The starting design is a 63-residue helical minibinder that lies across the strands of its target, small ribosomal subunit protein bS6 from the Terrabacteria group, and reaches into the neighbouring loops. All structures and outcomes here are computed, and none has been tested experimentally.

Target sequence: MNKYEVMFIVRPDMEEAEIKKTADDMKKVLADNGAKFLEEKSLGQKELAYEINKFKTGYYYLFVVEAESKATKEFDRVARINESLLRHLVVKVED

Starting binder: SNLMERKLRYVAVMVAPAHYPLVVRVAELAAAGGASDEELERIIVRLPPAFRRIVRNILREFQ

Predicted starting complex, target first:
């Protein structure tokens, strides 16, 4: 069991409900694989340093979880094929 | 440290435009070696809190 910071960016050209559902689906991937959520933040719409797929903004989400590596590996796999995600990042918390 | 720099440069494209050069500078200093923890931290504290933690965790991973 390790602690991870999980950040992802949802494309901005969808309705608010669809953006929320996308984030909830990504949360479910972690939860279904045994992740315990320590922190969940919707950081709102932010400008990107570089365009991604011609988008200049995106909706940022941050989770802090305790999980086994299988949960973060499955998150990474699903995130890579989710066309609604512009970027994602999983970082192990080092103490 | 090549992997560390690549991770930091990936973080750089996730931040706001104002913070992009800060993360790139951390990546370059850390990859070159020789930068003190104090020198790196002076740059890191200028990032939003979530990105401070992310950058610190990447640096610690490769210590």
């Amino acid at each position: 069991m390790n602690k991870y910071e999980v950040m992802f960016i949802v494309r901005p050209d969808m309705e608010e409900a669809e953006i929320k559902k996308t984030a909830d689906d990504m949360k479910k991937v972690l939860a279904d694989n045994g992740a315990k959520f320590l922190e969940e933040k919707s950081l709102g719409q932010k400008e990107l340093a570089y365009e991604i797929n011609k988008f200049k903004t995106g909706y940022y989400y941050l989770f802090v979880v305790e999980a086994e590596s299988k949960a973060t590996k499955e998150f990474d796999r699903v995130a890579r094929i989710n066309e609604s995600l512009l970027r994602h990042l999983v970082v192990k918390v080092e103490d | 440290s090549n992997l560390m720099e690549r991770k930091l440069r990936y973080v750089a494209v996730m931040v706001a435009p104002a913070h992009y050069p800060l993360v790139v500078r951390v990546a370059e200093l850390a990859a070159a070696g020789g930068a003190s923890d104090e020198e790196l931290e002076r740059i890191i504290v200028r990032l939003p809190p979530a990105f401070r933690r992310i950058v610190r965790n990447i640096l610690r991973e490769f210590q």

From the binder's first helix, Y10 and M14 rest on target R87 and L89, with M14 also reaching M7 and I9. Binder V13, V15, P17 and Y20 meet the target loop around A49 and Y50. The fourth helix sets F51, I54 and I58 against a nonpolar patch formed by target M7, L89 and V91, while binder R53 forms salt bridges with target E5 and E39.

Binder I54 touches target E5, M7 and L89. Is binding preserved, improved or reduced following I to L at position 54?

Prediction: Greatly reduced. Leucine keeps target E5 and M7 but trades L89 for V91, and binder N57 loses its hydrogen bond to the target E94 backbone. The two side chains are equal in size, so the shape of the branching probably matters.

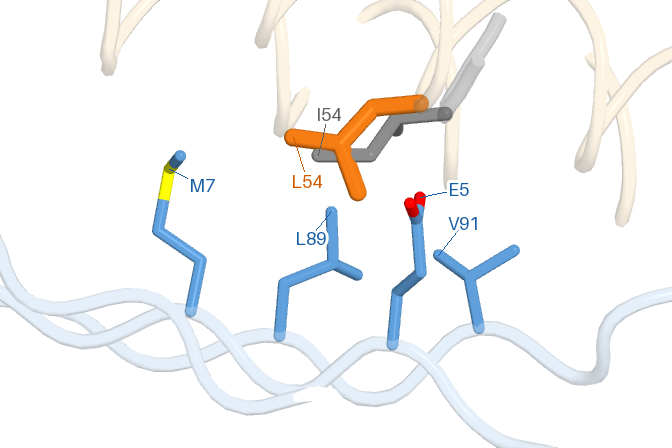
I to L at position 54 beside target E5, M7, L89 and V91, with the old side chain gray, the new one orange and target residues blue. Here and below, any dashes link polar atoms that lie close in one sampled model; the text counts only contacts that most of the models share.

Binder A50, in the fourth helix, only grazes target E5, M7 and L62. Where does A to L at position 50 land relative to the start?

Prediction: Above it, making this design the current lead. Leucine packs against target M7 and L62, probably filling nonpolar space that alanine leaves open. Binder K7 also gains a hydrogen bond to the target V90 backbone.

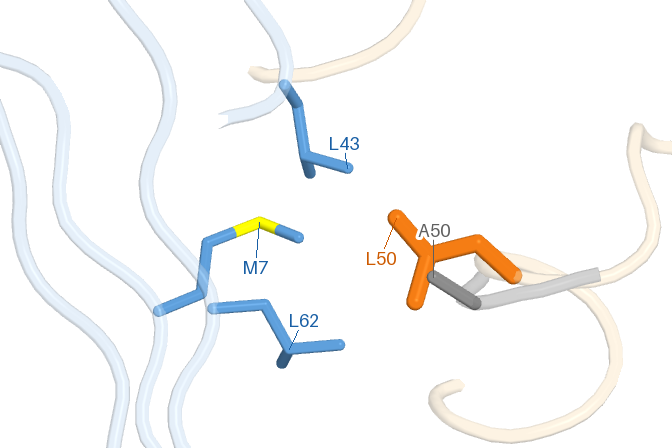
A to L at position 50, with target M7, L43 and L62.

Binder Y10 lies on target R87, H88 and L89, hydrogen bonding to the first two, while binder E61 brushes target V91 and E94. Do Y to W at position 10 and E to Y at position 61 together favour or disfavour binding?

Prediction: They strongly disfavour it. Tryptophan keeps the bond to target H88 but loses its packing there and the bond to R87. The new tyrosine meets target K92 and E94. Either bulky ring could be responsible.

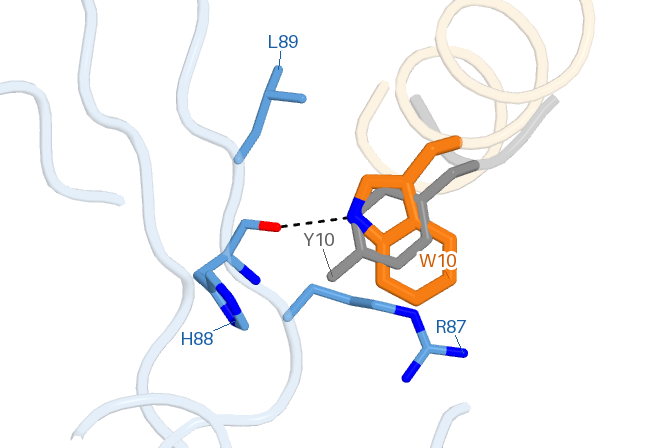
Y to W at position 10, with target R87, H88 and L89.

Binder I54 sits on target M7 and L89, and binder R60 on target E94. With I to Y at position 54 and R to E at position 60, is binding stronger or weaker?

Prediction: Much weaker. The binder can no longer be placed reliably. Tyrosine may crowd the nonpolar patch and glutamate may repel target E94, but neither idea can be checked against contacts.

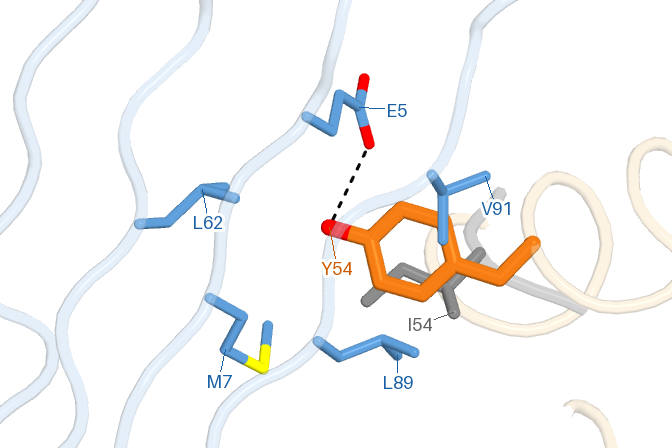
I to Y at position 54, with target E5, M7, L62, L89 and V91.

In the current lead, N57 hydrogen bonds to target E5. Is binding preserved, improved or reduced following N to D at position 57?

Prediction: Sharply reduced. Aspartate has nearly the same shape, but it replaces a hydrogen bond donor with a negative charge close to target E5. Repulsion is the likely cause.

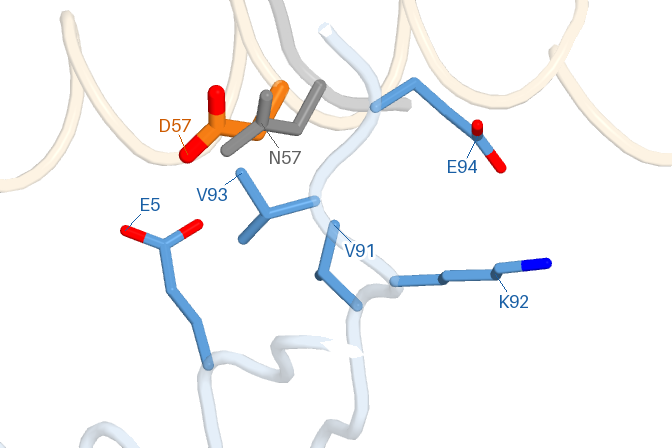
N to D at position 57, with target E5 and V91 to E94.

Binder Y20 rests on target A49 and Y50, and binder F51 on target M7. Where does a design with Y to F at position 20 and F to E at position 51 land?

Prediction: Far below the current lead, with no dependable bound arrangement. Putting a charge against nonpolar target M7 seems more disruptive than removing a hydroxyl, though the substitutions are not tested separately.

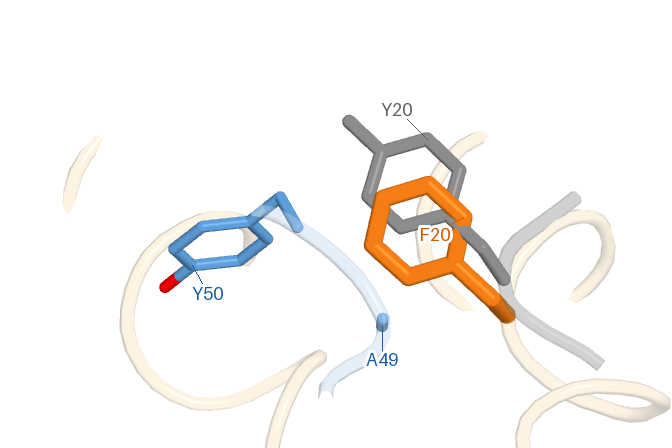
Y to F at position 20, with target A49 and Y50.

Binder M14 nestles among target M7, I9, R87 and L89, its backbone hydrogen bonded to target Y60, and binder N57 bonds to target E5. Do M to F at position 14 and N to R at position 57 favour or disfavour binding?

Prediction: They heavily disfavour it. The binder shifts and both hydrogen bonds go, although phenylalanine adds contacts with target F8 and H88. Arginine only skims target K92. The rigid ring, the longer arginine or both may fit poorly in the original position.

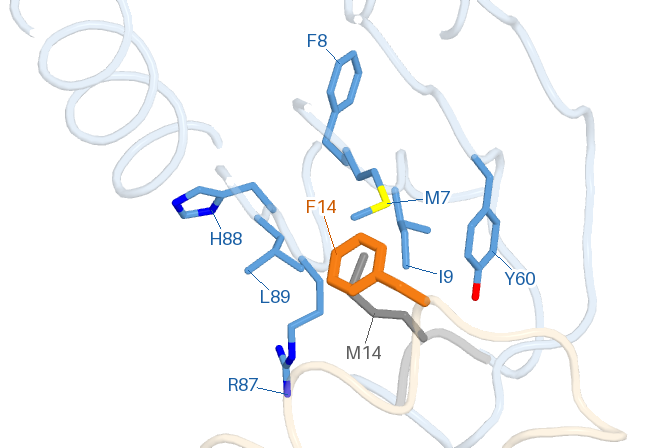
M to F at position 14, with target M7, F8, I9, Y60 and R87 to L89.

Binder Y10 covers target R87 to L89, and binder R60 touches target E94. With Y to F at position 10 and R to K at position 60, is binding stronger or weaker?

Prediction: Far weaker. Phenylalanine loses both of tyrosine's hydrogen bonds and scarcely reaches target H88, while lysine makes little contact with target E94. A ring with no polar group may sit badly here, though the pairing leaves that uncertain.

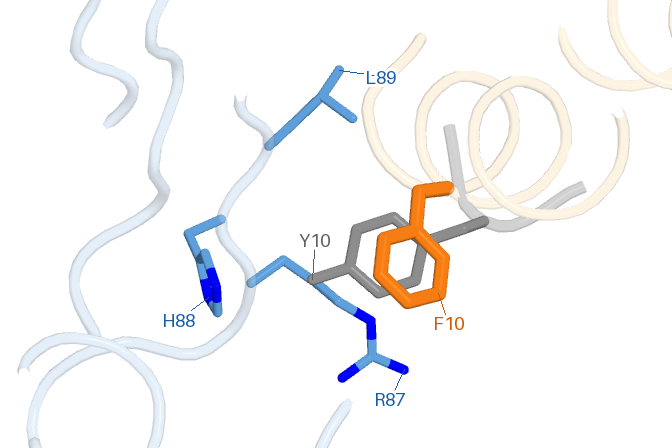
Y to F at position 10, with target R87, H88 and L89.

Binder Y10 bonds to target R87 and H88, while binder Y20 leans on target A49 and Y50. Is binding preserved, improved or reduced following Y to T at position 10 and Y to K at position 20?

Prediction: Improved, and both substitutions join the current lead. Threonine touches only target L89, and lysine keeps both loop contacts. Binder M14 now reaches target H88, and binder E61 reaches target K92. Removing the rings may let other residues settle, but the credit cannot be divided.

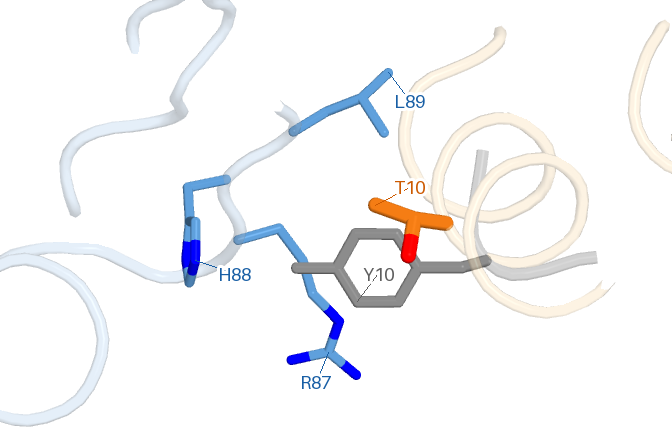
Y to T at position 10, with target R87, H88 and L89.

Binder M14 now spans target M7, I9 and R87 to L89, and binder P17, in the second helix, fits against target E47, L48 and A49. Where do M to F at position 14 and P to E at position 17 put the design?

Prediction: Far below the current lead. Phenylalanine keeps methionine's contacts and adds packing against target F8 and Y60, but glutamate only grazes target A49, and binder V15 loses its backbone bond to that residue. A loosened loop contact is a plausible cause, and the ring may contribute too.

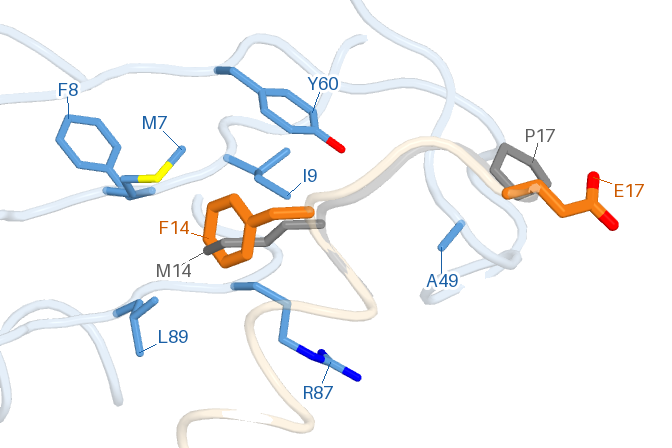
M to F at position 14 and P to E at position 17, with target M7, F8, I9, A49, Y60, R87 and L89.

Binder L50 now packs against target M7 alone. Does L to W at position 50 favour or disfavour binding?

Prediction: It disfavours binding. Tryptophan leaves target M7 for K41, L43 and L62. Alanine appears too small for the space beside that methionine and tryptophan too large, with leucine a better match.

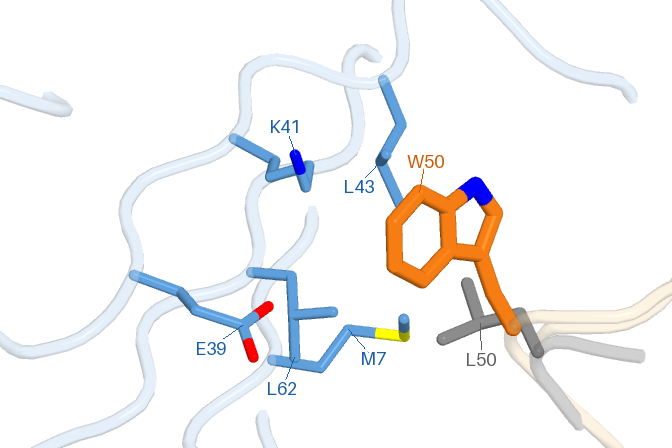
L to W at position 50, with target M7, E39, K41, L43 and L62.

Binder A16, in the loop after the first helix, lightly brushes target E47 and A49. With A to N at position 16, is binding stronger or weaker?

Prediction: Neither; about equal, and the current lead keeps alanine. Asparagine makes the same faint contacts, suggesting that this side chain contributes little to the interface.

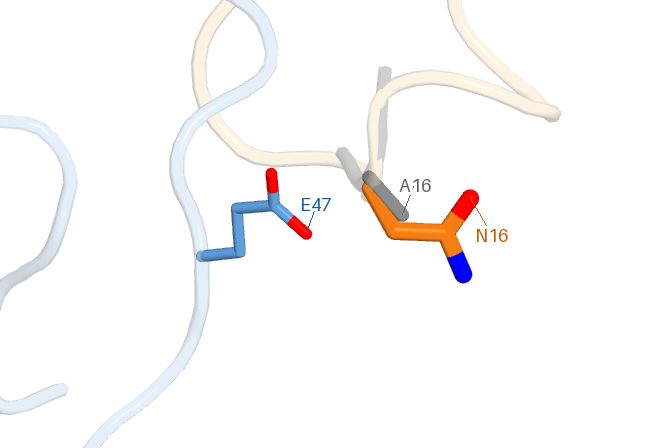
A to N at position 16, with target E47.

Near the end of the fourth helix, binder E61 touches target K92 and hydrogen bonds to its backbone. Is binding preserved, improved or reduced following E to H at position 61?

Prediction: Reduced. Histidine still touches target K92 but bonds to E94 instead. Losing the backbone bond, along with a negative charge beside the lysine, may outweigh the new interaction.

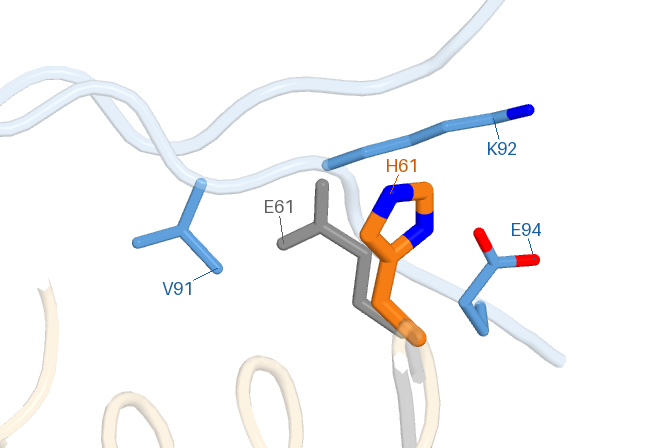
E to H at position 61, with target V91, K92 and E94.

Binder V13 rests against target Y50 and I52 and shares a backbone hydrogen bond with target A49. Where does V to W at position 13 land relative to the current lead?

Prediction: Below it. Tryptophan keeps all of these contacts and also reaches target R87, so the contacts do not explain the drop.

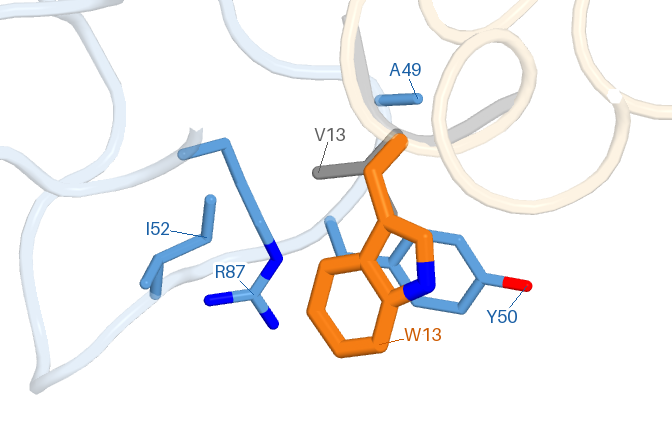
V to W at position 13, with target A49, Y50, I52 and R87.

Binder K20 lies along target A49 and Y50, while binder N57 bonds to target E5 and touches V93. Do K to I at position 20 and N to I at position 57 favour or disfavour binding?

Prediction: They strongly disfavour it. Binder I20 reaches only target A49. Binder I57 meets target E5, V91 and V93, but its side chain cannot hydrogen bond, and binder I54 loses contact with target M7. A nonpolar group against the glutamate may be costly, though either substitution could contribute.

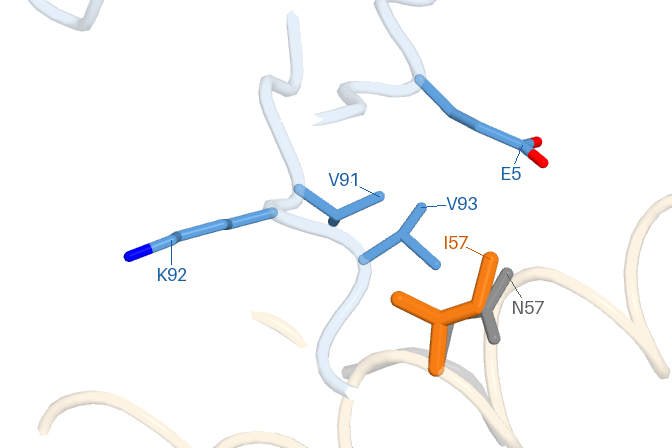
N to I at position 57, with target E5, V91, K92 and V93.

Binder V13 contacts target A49, Y50 and I52, and binder R60 sits against target E94. With V to S at position 13 and R to K at position 60, is binding stronger or weaker?

Prediction: Stronger, and both substitutions join the current lead. Serine gives up target I52, keeps A49 and Y50, and gains a hydrogen bond to R87. Lysine stays against target E94. The new bond is a plausible source of the gain, but serine is not tested alone.

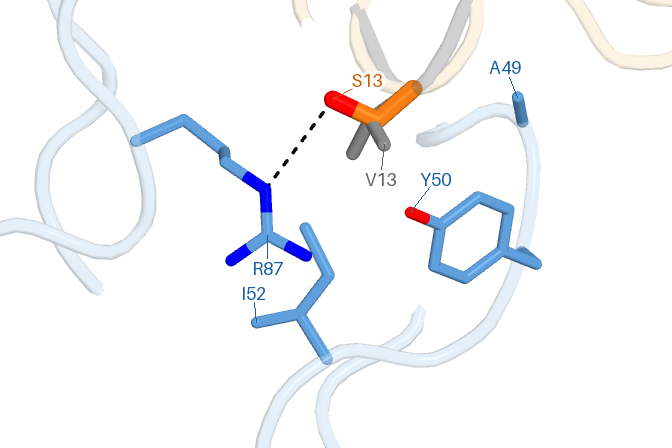
V to S at position 13, with target A49, Y50, I52 and R87.

Binder K20 still leans on target A49 and Y50. Is binding preserved, improved or reduced following K to G at position 20?

Prediction: Roughly preserved, and the current lead keeps lysine. Glycine makes no consistent contact with the target, which suggests that lysine's contacts with the loop are dispensable.

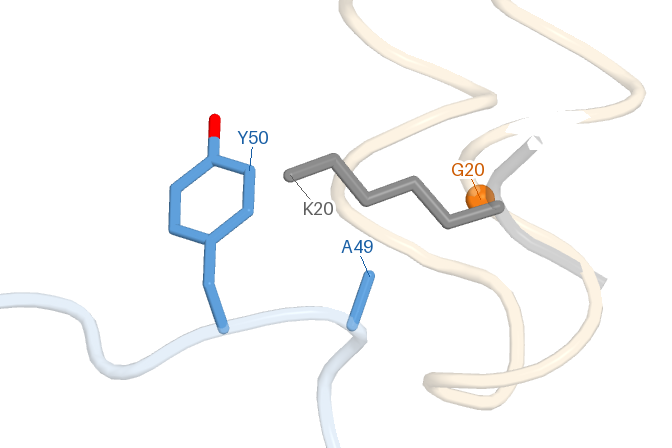
K to G at position 20, with target A49 and Y50.

Binder A12, in the first helix, only skims target A49. Where does A to K at position 12 land relative to the current lead?

Prediction: Below it. Lysine makes the same slight contact, while binder K20 loses target Y50 and binder I54 loses target M7. The effect may be indirect, since the local contacts offer no explanation.

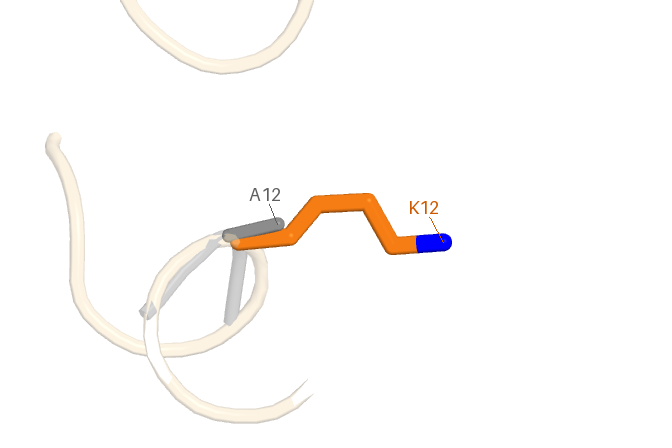
A to K at position 12, with no target residue near enough to be drawn.

The best design overall carries Y to T at position 10, V to S at position 13, Y to K at position 20, A to L at position 50 and R to K at position 60. It is predicted to bind far better than the start, and its interface is modelled with confidence.

Final binder: SNLMERKLRTVASMVAPAHKPLVVRVAELAAAGGASDEELERIIVRLPPLFRRIVRNILKEFQ

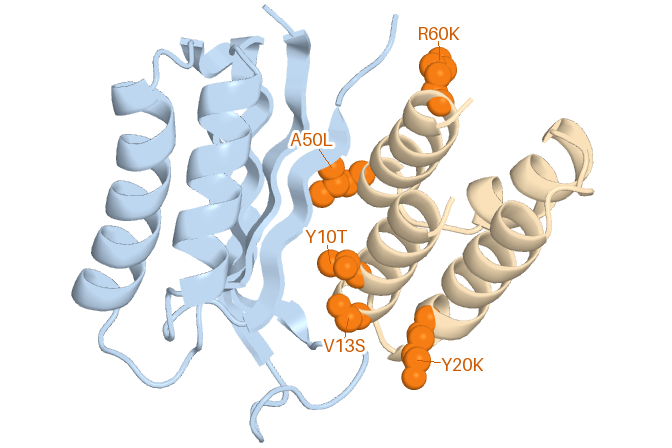
The final complex, with the target pale blue, the binder pale orange and the side chains that differ from the start as orange spheres.

The predictions favour a binder that covers the nonpolar strand surface of target M7, I9, L89 and V91 with well-fitted hydrophobic side chains: methionine at binder position 14, leucine at 50, phenylalanine at 51, and isoleucine at 54 and 58. Size and shape both appear to count, since alanine or tryptophan at 50 fares worse and even leucine at 54 fares far worse. Near target R87 and L89, the favoured designs have small hydroxyl-bearing residues, binder T10 and S13. The target loop around A49 is held by binder P17 and by backbone bonds from positions 13 and 15, while positions 16 and 20 tolerate some change.

Around that core, the predictions favour complementary polar partners: binder R53 and N57 for target E5, binder K60 for target E94, and binder E61 for target K92. They argue against aspartate at binder position 57, tryptophan at 13, histidine at 61 and lysine at 12. Phenylalanine at 14, tyrosine at 54, glutamate at 17, 51 or 60, and arginine or isoleucine at 57 also look risky, though each appears only alongside another substitution.